# Fitting a nanobody to ribosomal protein bS6

A methionine lies on the beta sheet of the target, small ribosomal subunit protein bS6 from the Terrabacteria group, amid a patch of leucines and valines edged by charged residues and a tyrosine-bearing loop. The binder facing it is a nanobody. All structures and binding outcomes here are computed estimates, untested by experiment.

Target sequence: MNKYEVMFIVRPDMEEAEIKKTADDMKKVLADNGAKFLEEKSLGQKELAYEINKFKTGYYYLFVVEAESKATKEFDRVARINESLLRHLVVKVED

Starting binder sequence: EVQLVESGGRLVRTGGSLRLSCAASGFVSKIRQSGWFRQAPGKEREVVAAIVSFLAAIWHADSVKGRFTISRDNAKNTVYLQMNSLKPEDTAVYYCAASRGLRLREKYWAYWGQGTQVTVSS

Computed backbone of the complex, before any changes:
Amino acid sequence: MNKYEVMFIVRPDMEEAEIKKTADDMKKVLADNGAKFLEEKSLGQKELAYEINKFKTGYYYLFVVEAESKATKEFDRVARINESLLRHLVVKVED
Amino acid sequence: EVQLVESGGRLVRTGGSLRLSCAASGFVSKIRQSGWFRQAPGKEREVVAAIVSFLAAIWHADSVKGRFTISRDNAKNTVYLQMNSLKPEDTAVYYCAASRGLRLREKYWAYWGQGTQVTVSS
Repeated sequence: MNKYEVMFIVRPDMEEAEIKKTADDMKKVLADNGAKFLEEKSLGQKELAYEINKFKTGYYYLFVVEAESKATKEFDRVARINESLLRHLVVKVED
Repeated sequence: EVQLVESGGRLVRTGGSLRLSCAASGFVSKIRQSGWFRQAPGKEREVVAAIVSFLAAIWHADSVKGRFTISRDNAKNTVYLQMNSLKPEDTAVYYCAASRGLRLREKYWAYWGQGTQVTVSS
């Protein structure tokens, strides 16, 4: 088990319920692959440093998990094909 | 190791503008976020702005929103803070900082510059 910090940004042009469902779906990807959640934060609508797909803002989420690499690999795979995500990043925390 | 060097702090009049720079050197490939903190006399150090590498994610403290803008030049490994509409309460030592992770609390930031003084006169 390793500790990971997972951040992703959801496109802002959807209803709040759909944004939350998108985040819950991404959480489920990690959970279904054995991730243990240490922290889950919905950081709200924030500016982007530059436009992505003509959006200037997005909804930011941060998870801190303990997981095996298969969970983060599956998260990365799903995130790359999820049209509701603007960006994502998985960072392995070294102790 | 990572070294951070701030520049650009000086005396500026109320309403003026100032741009701070922070050049990073050393093993910078593992830096995941960079940011600016400030500490006014008698106060605790506070985050002013942060930018996450590879995500376009940025943050600004409410007290500086609309006035300050963080940006990054990846080719130069340099982070900037553009400060507009400066107020006397912006007077502080400004520190460049960097983290290998994504959490914002000060304790998660491993690398710090020595600070640059910004003074805003009335």

Residues are numbered sequentially along each chain, without an antibody numbering scheme. In the starting model, the binder's CDR2 loop spans the sheet around target Met7 and the stretch from Lys46 to Tyr50. In CDR3, Leu102 rests on the sheet and Arg103 pairs with target Glu5 and Glu39. Each trial is compared with the incumbent, the best design so far.

## 1. Leu55Gly

Problem: Were the binder to carry Leu55Gly, how would it fare against the incumbent?

Solution: Likely on par, so Leu55 stays. This CDR2 leucine rests against target Met7, Arg87, His88 and Leu89, whereas glycine only grazes Ala49 and Tyr50. The contacts do not explain why losing that packing costs so little.

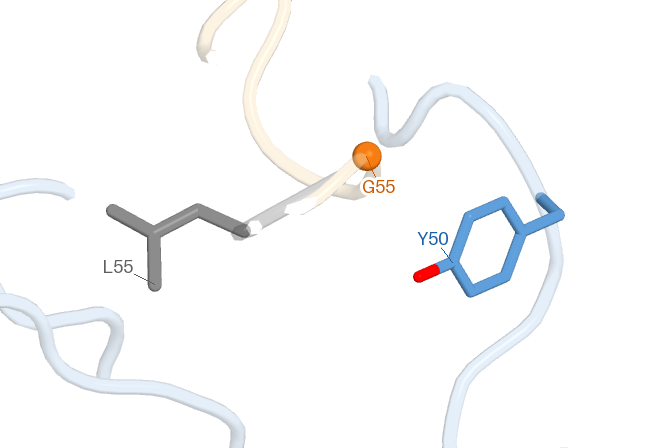
Leu55Gly near target Tyr50, with the old binder laid onto the new pose, the old side chain in gray, the new residue in orange and the target in blue. These views use one predicted model apiece and draw its polar contacts as dashes; some don't hold up in repeat predictions, and the text doesn't count them.

## 2. Ala56Asn

Problem: Gain, loss or no change from Ala56Asn?

Solution: No change is predicted, and the incumbent stands. Either residue at this CDR2 position lies against target Tyr50 and makes a backbone-to-backbone hydrogen bond with Ala49. Asparagine adds a hydrogen bond to Tyr50, and binder Ile58 gains a backbone bond with target Glu47. These bonds may only repay the cost of taking polar groups out of water.

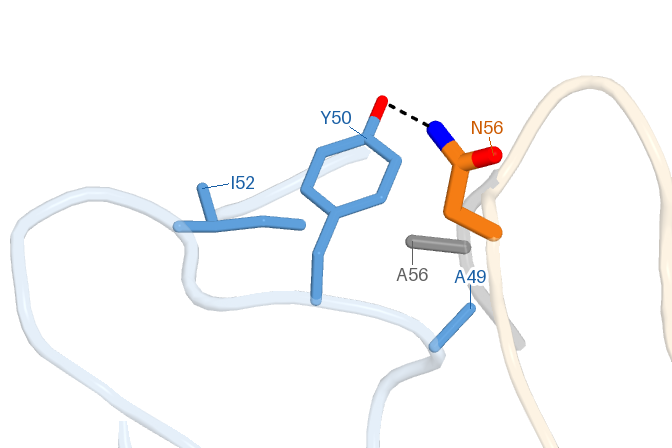
Ala56Asn beside target Ala49, Tyr50 and Ile52.

## 3. Phe54Glu

Problem: Does Phe54Glu improve binding, or is it a liability?

Solution: It greatly improves predicted binding, and the variant becomes the incumbent. The CDR2 phenylalanine hardly reaches target Arg87, while glutamate settles against Leu89. Replacing an underused hydrophobic ring with a water-friendly side chain plausibly helps, though no salt bridge appears to explain so large a gain. It comes despite binder Arg103 now lying near target Lys3, another positive charge.

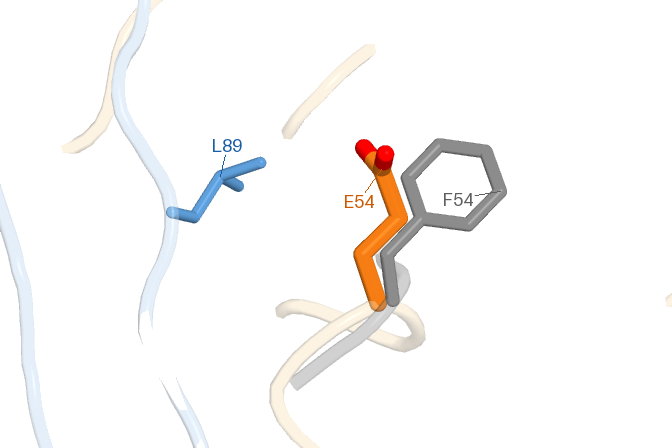
Phe54Glu next to target Leu89.

## 4. Leu55Ile

Problem: Would the Leu55Ile variant outcompete the incumbent for the target?

Solution: Yes, it is predicted to, and the swap is carried forward. Isoleucine keeps leucine's contacts with target Met7, Arg87 and Leu89 but gives up His88. Since the two side chains are equal in size, the advantage may lie in shape, with branching nearer the backbone suiting this part of the sheet.

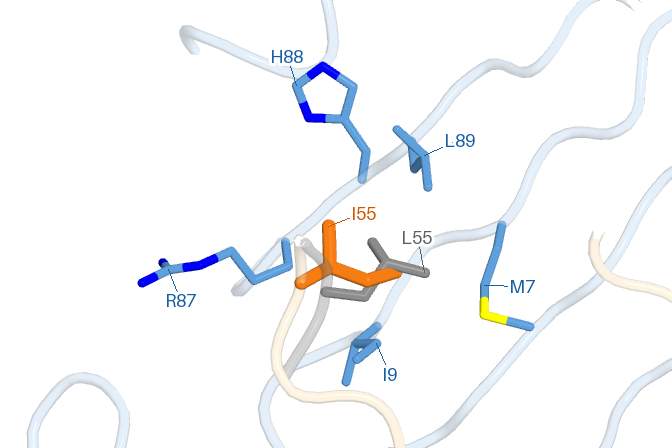
Leu55Ile among target Met7, Ile9, Arg87, His88 and Leu89.

## 5. Ala56Gly

Problem: In your view, does Ala56Gly make the binder stick better to the target?

Solution: No, modelled binding stays roughly where it was, and Ala56 remains. Glycine preserves the backbone bond with target Ala49 and trades alanine's packing against Tyr50 for a backbone hydrogen bond to that residue. The methyl group therefore seems dispensable.

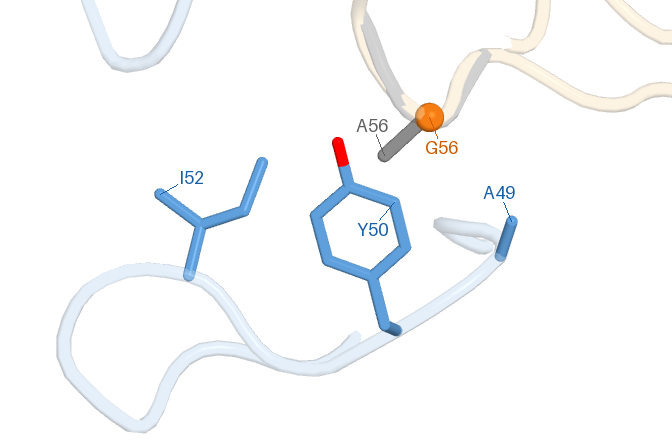
Ala56Gly alongside target Ala49, Tyr50 and Ile52.

## 6. Ile58Leu and Arg105Pro

Problem: Say the binder takes both Ile58Leu and Arg105Pro. Gain, loss, or no real change in binding?

Solution: A predicted gain, and both swaps join the incumbent. In CDR2, Leu58 retains isoleucine's contacts with target Leu48 and Ala49 and its backbone hydrogen bond to Tyr60, but no longer leans on Glu47. Position 105 in CDR3 has no lasting target contact before or after. Leucine may fit better, or proline may stiffen CDR3, but neither swap can be credited alone.

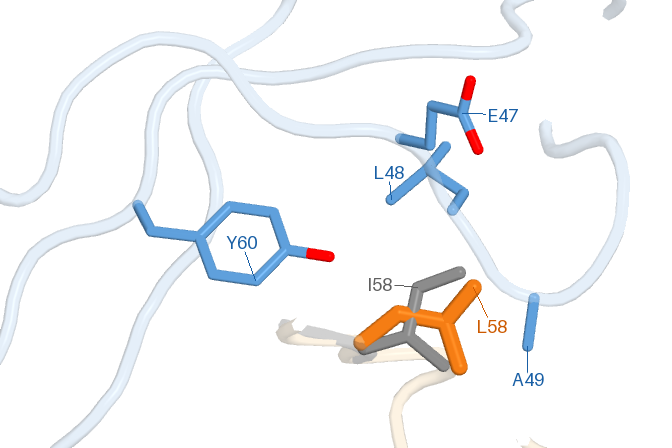
Ile58Leu with target Glu47, Leu48, Ala49 and Tyr60.

## 7. Arg32Lys

Problem: How would a binder carrying Arg32Lys fare relative to the incumbent?

Solution: Likely about the same, so Arg32 is retained. Both side chains reach from CDR1 to lie against target Val91. Each offers a long hydrocarbon stem with a positive tip, which probably makes them interchangeable here.

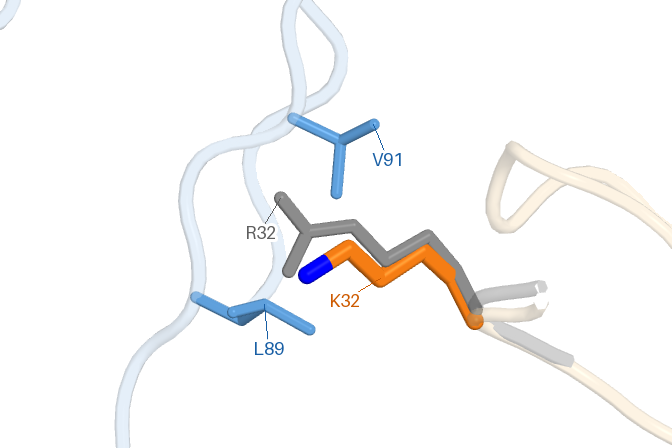
Arg32Lys near target Leu89 and Val91.

## 8. Arg103His

Problem: Does Arg103His bring a gain, a loss or no change?

Solution: A large predicted loss, and the incumbent holds. Arg103 in CDR3 lies against target Glu5 and Val64 and forms a salt bridge with Glu39. Histidine hydrogen-bonds to both glutamates and touches Glu5 and Leu62, while binder Ile51 gains contact with target Ala49. Being shorter and mostly uncharged, histidine probably cannot replace arginine's attraction to this acidic patch.

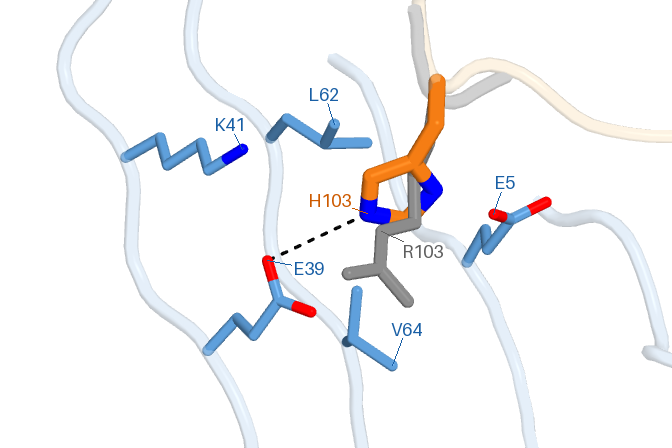
Arg103His among target Glu5, Glu39, Lys41, Leu62 and Val64.

## 9. Gly101Asp

Problem: Is Gly101Asp an improvement or a liability?

Solution: It is predicted to be a serious liability and is dropped. The CDR3 glycine only brushes target Glu5 and Val91. Aspartate presses against Glu5, putting negative charges side by side, and their repulsion is the likely cause.

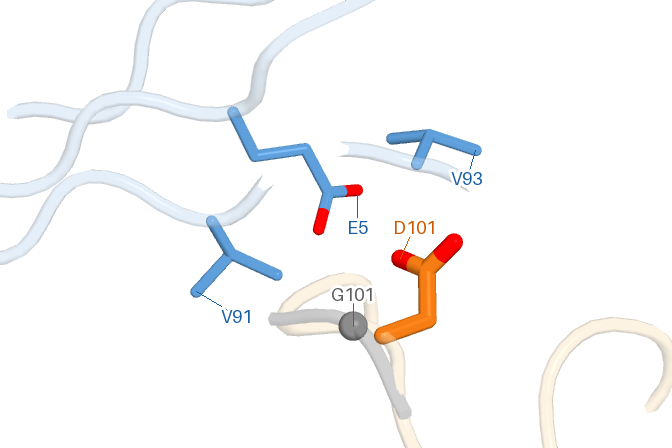
Gly101Asp beside target Glu5, Val91 and Val93.

## 10. Ile55Trp

Problem: Would the Ile55Trp variant beat the incumbent to the target?

Solution: No, it is expected to lose by a wide margin, so Ile55 stays. Tryptophan keeps the contacts with target Met7, Arg87 and Leu89, adds Ile9 and His88, and makes a backbone hydrogen bond to Tyr50. Meanwhile, binder Leu58 loses its backbone bond to target Tyr60 and gains one with Glu47. That shift suggests the bulky ring pushes CDR2 out of its preferred seat.

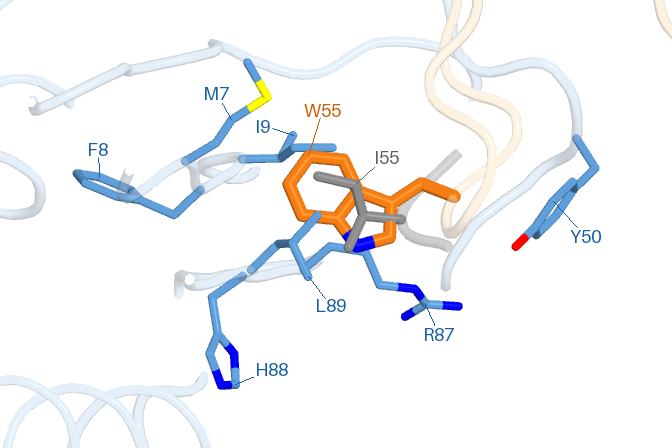
Ile55Trp with target residues including Met7, Ile9, Tyr50, Arg87, His88 and Leu89.

## 11. Ile55Tyr and Ala57Ser

Problem: Would you expect Ile55Tyr with Ala57Ser to make the binder stick better?

Solution: No, computed binding is far worse, and neither swap is kept. Tyrosine still meets target Arg87 and Leu89 but leaves Met7, instead touching His88 and hydrogen-bonding to its backbone. Nearby in CDR2, Ser57 keeps alanine's contact with target Tyr60 and adds a hydrogen bond to it. A poorly fitting ring or the cost of burying polar groups could be responsible, and this trial cannot separate the swaps.

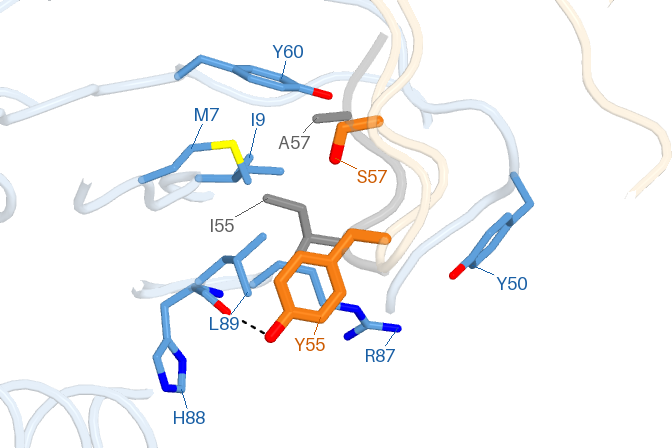
Ile55Tyr and Ala57Ser with target residues including Met7, Tyr60, Arg87, His88 and Leu89.

## 12. Ile55Phe

Problem: Suppose Ile55Phe goes into the binder. Gain, loss, or no real change?

Solution: A large loss is predicted, leaving the incumbent in place. Phenylalanine touches target Met7, Arg87 and Leu89 as isoleucine does and adds His88, but binder Glu54 loses its contact with target Leu89. As with tryptophan, a ring here seems to unsettle its CDR2 neighbors even while touching more of the target.

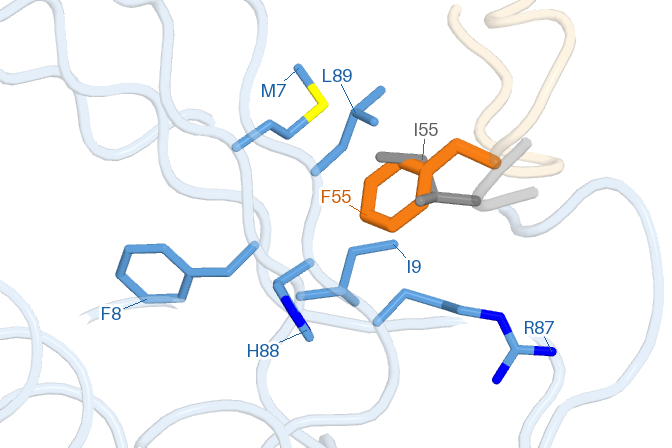
Ile55Phe among target Met7, Phe8, Ile9, Arg87, His88 and Leu89.

## 13. Ile55Pro and Arg100Trp

Problem: Were the binder to carry Ile55Pro and Arg100Trp, how would it compare with the incumbent?

Solution: Likely far worse, so both are set aside. Proline preserves the contacts with target Met7, Arg87 and Leu89, yet binder Glu54 again parts from Leu89. In CDR3, position 100 only skims target Val91 as either arginine or tryptophan. Proline may distort CDR2, or tryptophan may disturb CDR3, and the blame cannot be assigned to one.

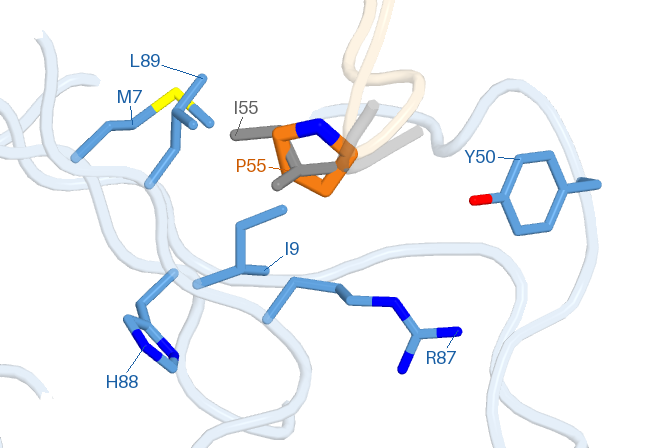
Ile55Pro near target Met7, Ile9, Tyr50, Arg87, His88 and Leu89.

## 14. Val52Tyr

Problem: Gain, loss or no change from Val52Tyr?

Solution: A large loss in predicted binding, so Val52 remains. This CDR2 valine scarcely meets target Leu89, while tyrosine extends to Met7. The new contact does not explain the loss, though the larger side chain may crowd the interface.

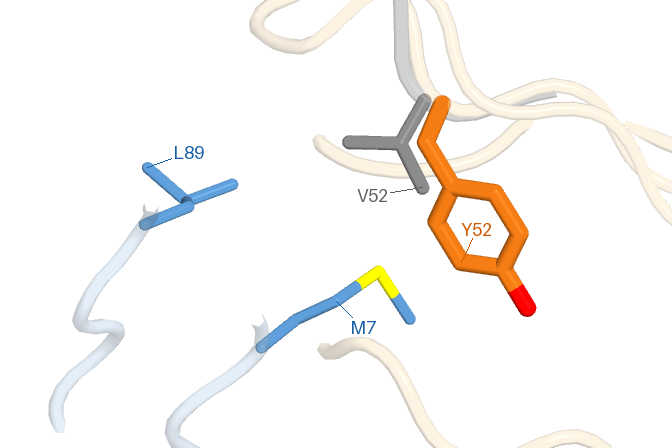
Val52Tyr beside target Met7 and Leu89.

## 15. Ile51Leu

Problem: Does Ile51Leu improve binding, or is it a liability?

Solution: Neither, as it is modelled as neutral, and the incumbent keeps Ile51. Both residues at this CDR2 position make only glancing contact with target Ala49, so moving the branch probably changes little that the target encounters.

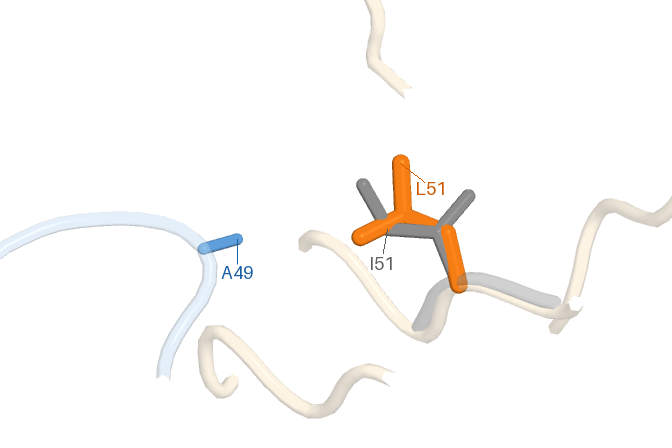
Ile51Leu near target Ala49.

## 16. Ala56Leu

Problem: Would the Ala56Leu variant outcompete the incumbent?

Solution: No, it is predicted to lose heavily, and Ala56 stays. Leucine maintains the backbone bond with target Ala49 and the contact with Tyr50, and adds packing against Ala49 and Ile52. Since glycine and the similarly sized asparagine are tolerated in earlier designs, size alone is an unlikely explanation. Leucine's forked, nonpolar end may fit this loop less easily than a flat amide that can bond to Tyr50.

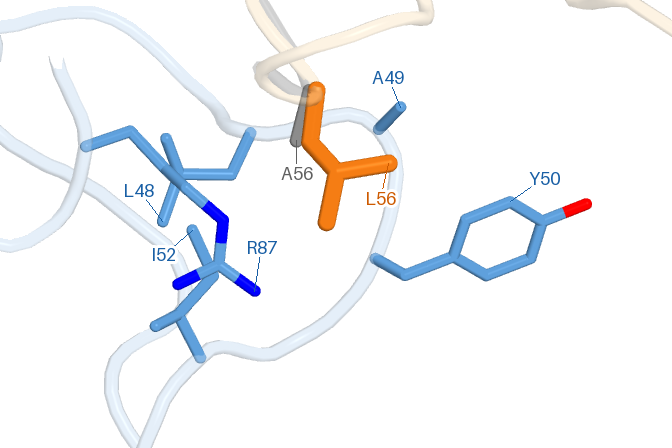
Ala56Leu among target Leu48, Ala49, Tyr50, Ile52 and Arg87.

## The best design

The best design of the series carries Phe54Glu, Leu55Ile, Ile58Leu and Arg105Pro. It is predicted to bind far better than the start, and its interface is modelled with confidence.

Final binder sequence: EVQLVESGGRLVRTGGSLRLSCAASGFVSKIRQSGWFRQAPGKEREVVAAIVSEIAALWHADSVKGRFTISRDNAKNTVYLQMNSLKPEDTAVYYCAASRGLRLPEKYWAYWGQGTQVTVSS

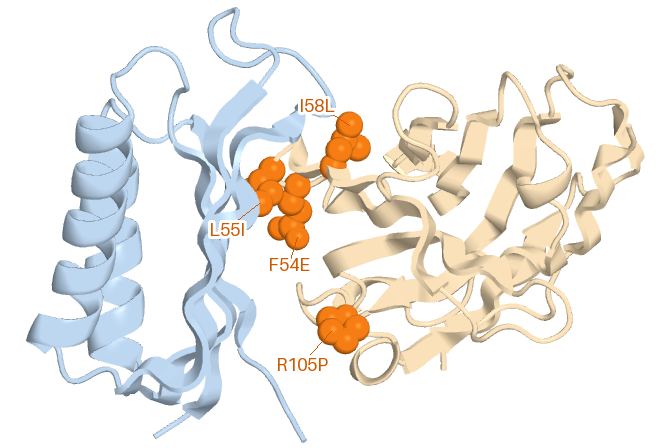
The whole final complex, with the target in pale blue, the binder in pale orange and the side chains that differ from the start as orange spheres.

## What this target wants from a binder

On the sheet around target Met7, Arg87 and Leu89, the predictions favor a compact, branched hydrophobic residue at binder position 55, with isoleucine the best tried. Beside it, they strongly prefer glutamate to phenylalanine at 54 and valine to tyrosine at 52.

Along target Lys46 to Tyr50, the favored design combines backbone bonds with modest side chains. Binder position 56 bonds to target Ala49 and accepts alanine, glycine or asparagine. Binder Ala57 and Leu58 engage target Tyr60, and binder Trp59 covers target Lys46. Leucine at 58 is supported only in combination with proline at 105.

At the acidic patch of target Glu5 and Glu39, the predictions favor a long, positive arginine at binder position 103 and glycine over aspartate at 101. Binder Leu102 rests on target Leu62, Leu89 and Val91, and binder Lys30 forms a salt bridge with target Glu94, though neither is varied here. Binder position 32 meets target Val91 about equally well as arginine or lysine.

The predictions disfavor aromatic rings at binder position 55, tyrosine at 52, leucine at 56, a negative charge at 101 and histidine at 103. Several of these add contacts and still fare far worse, which suggests that matching shape and charge matters more here than touching more of the target.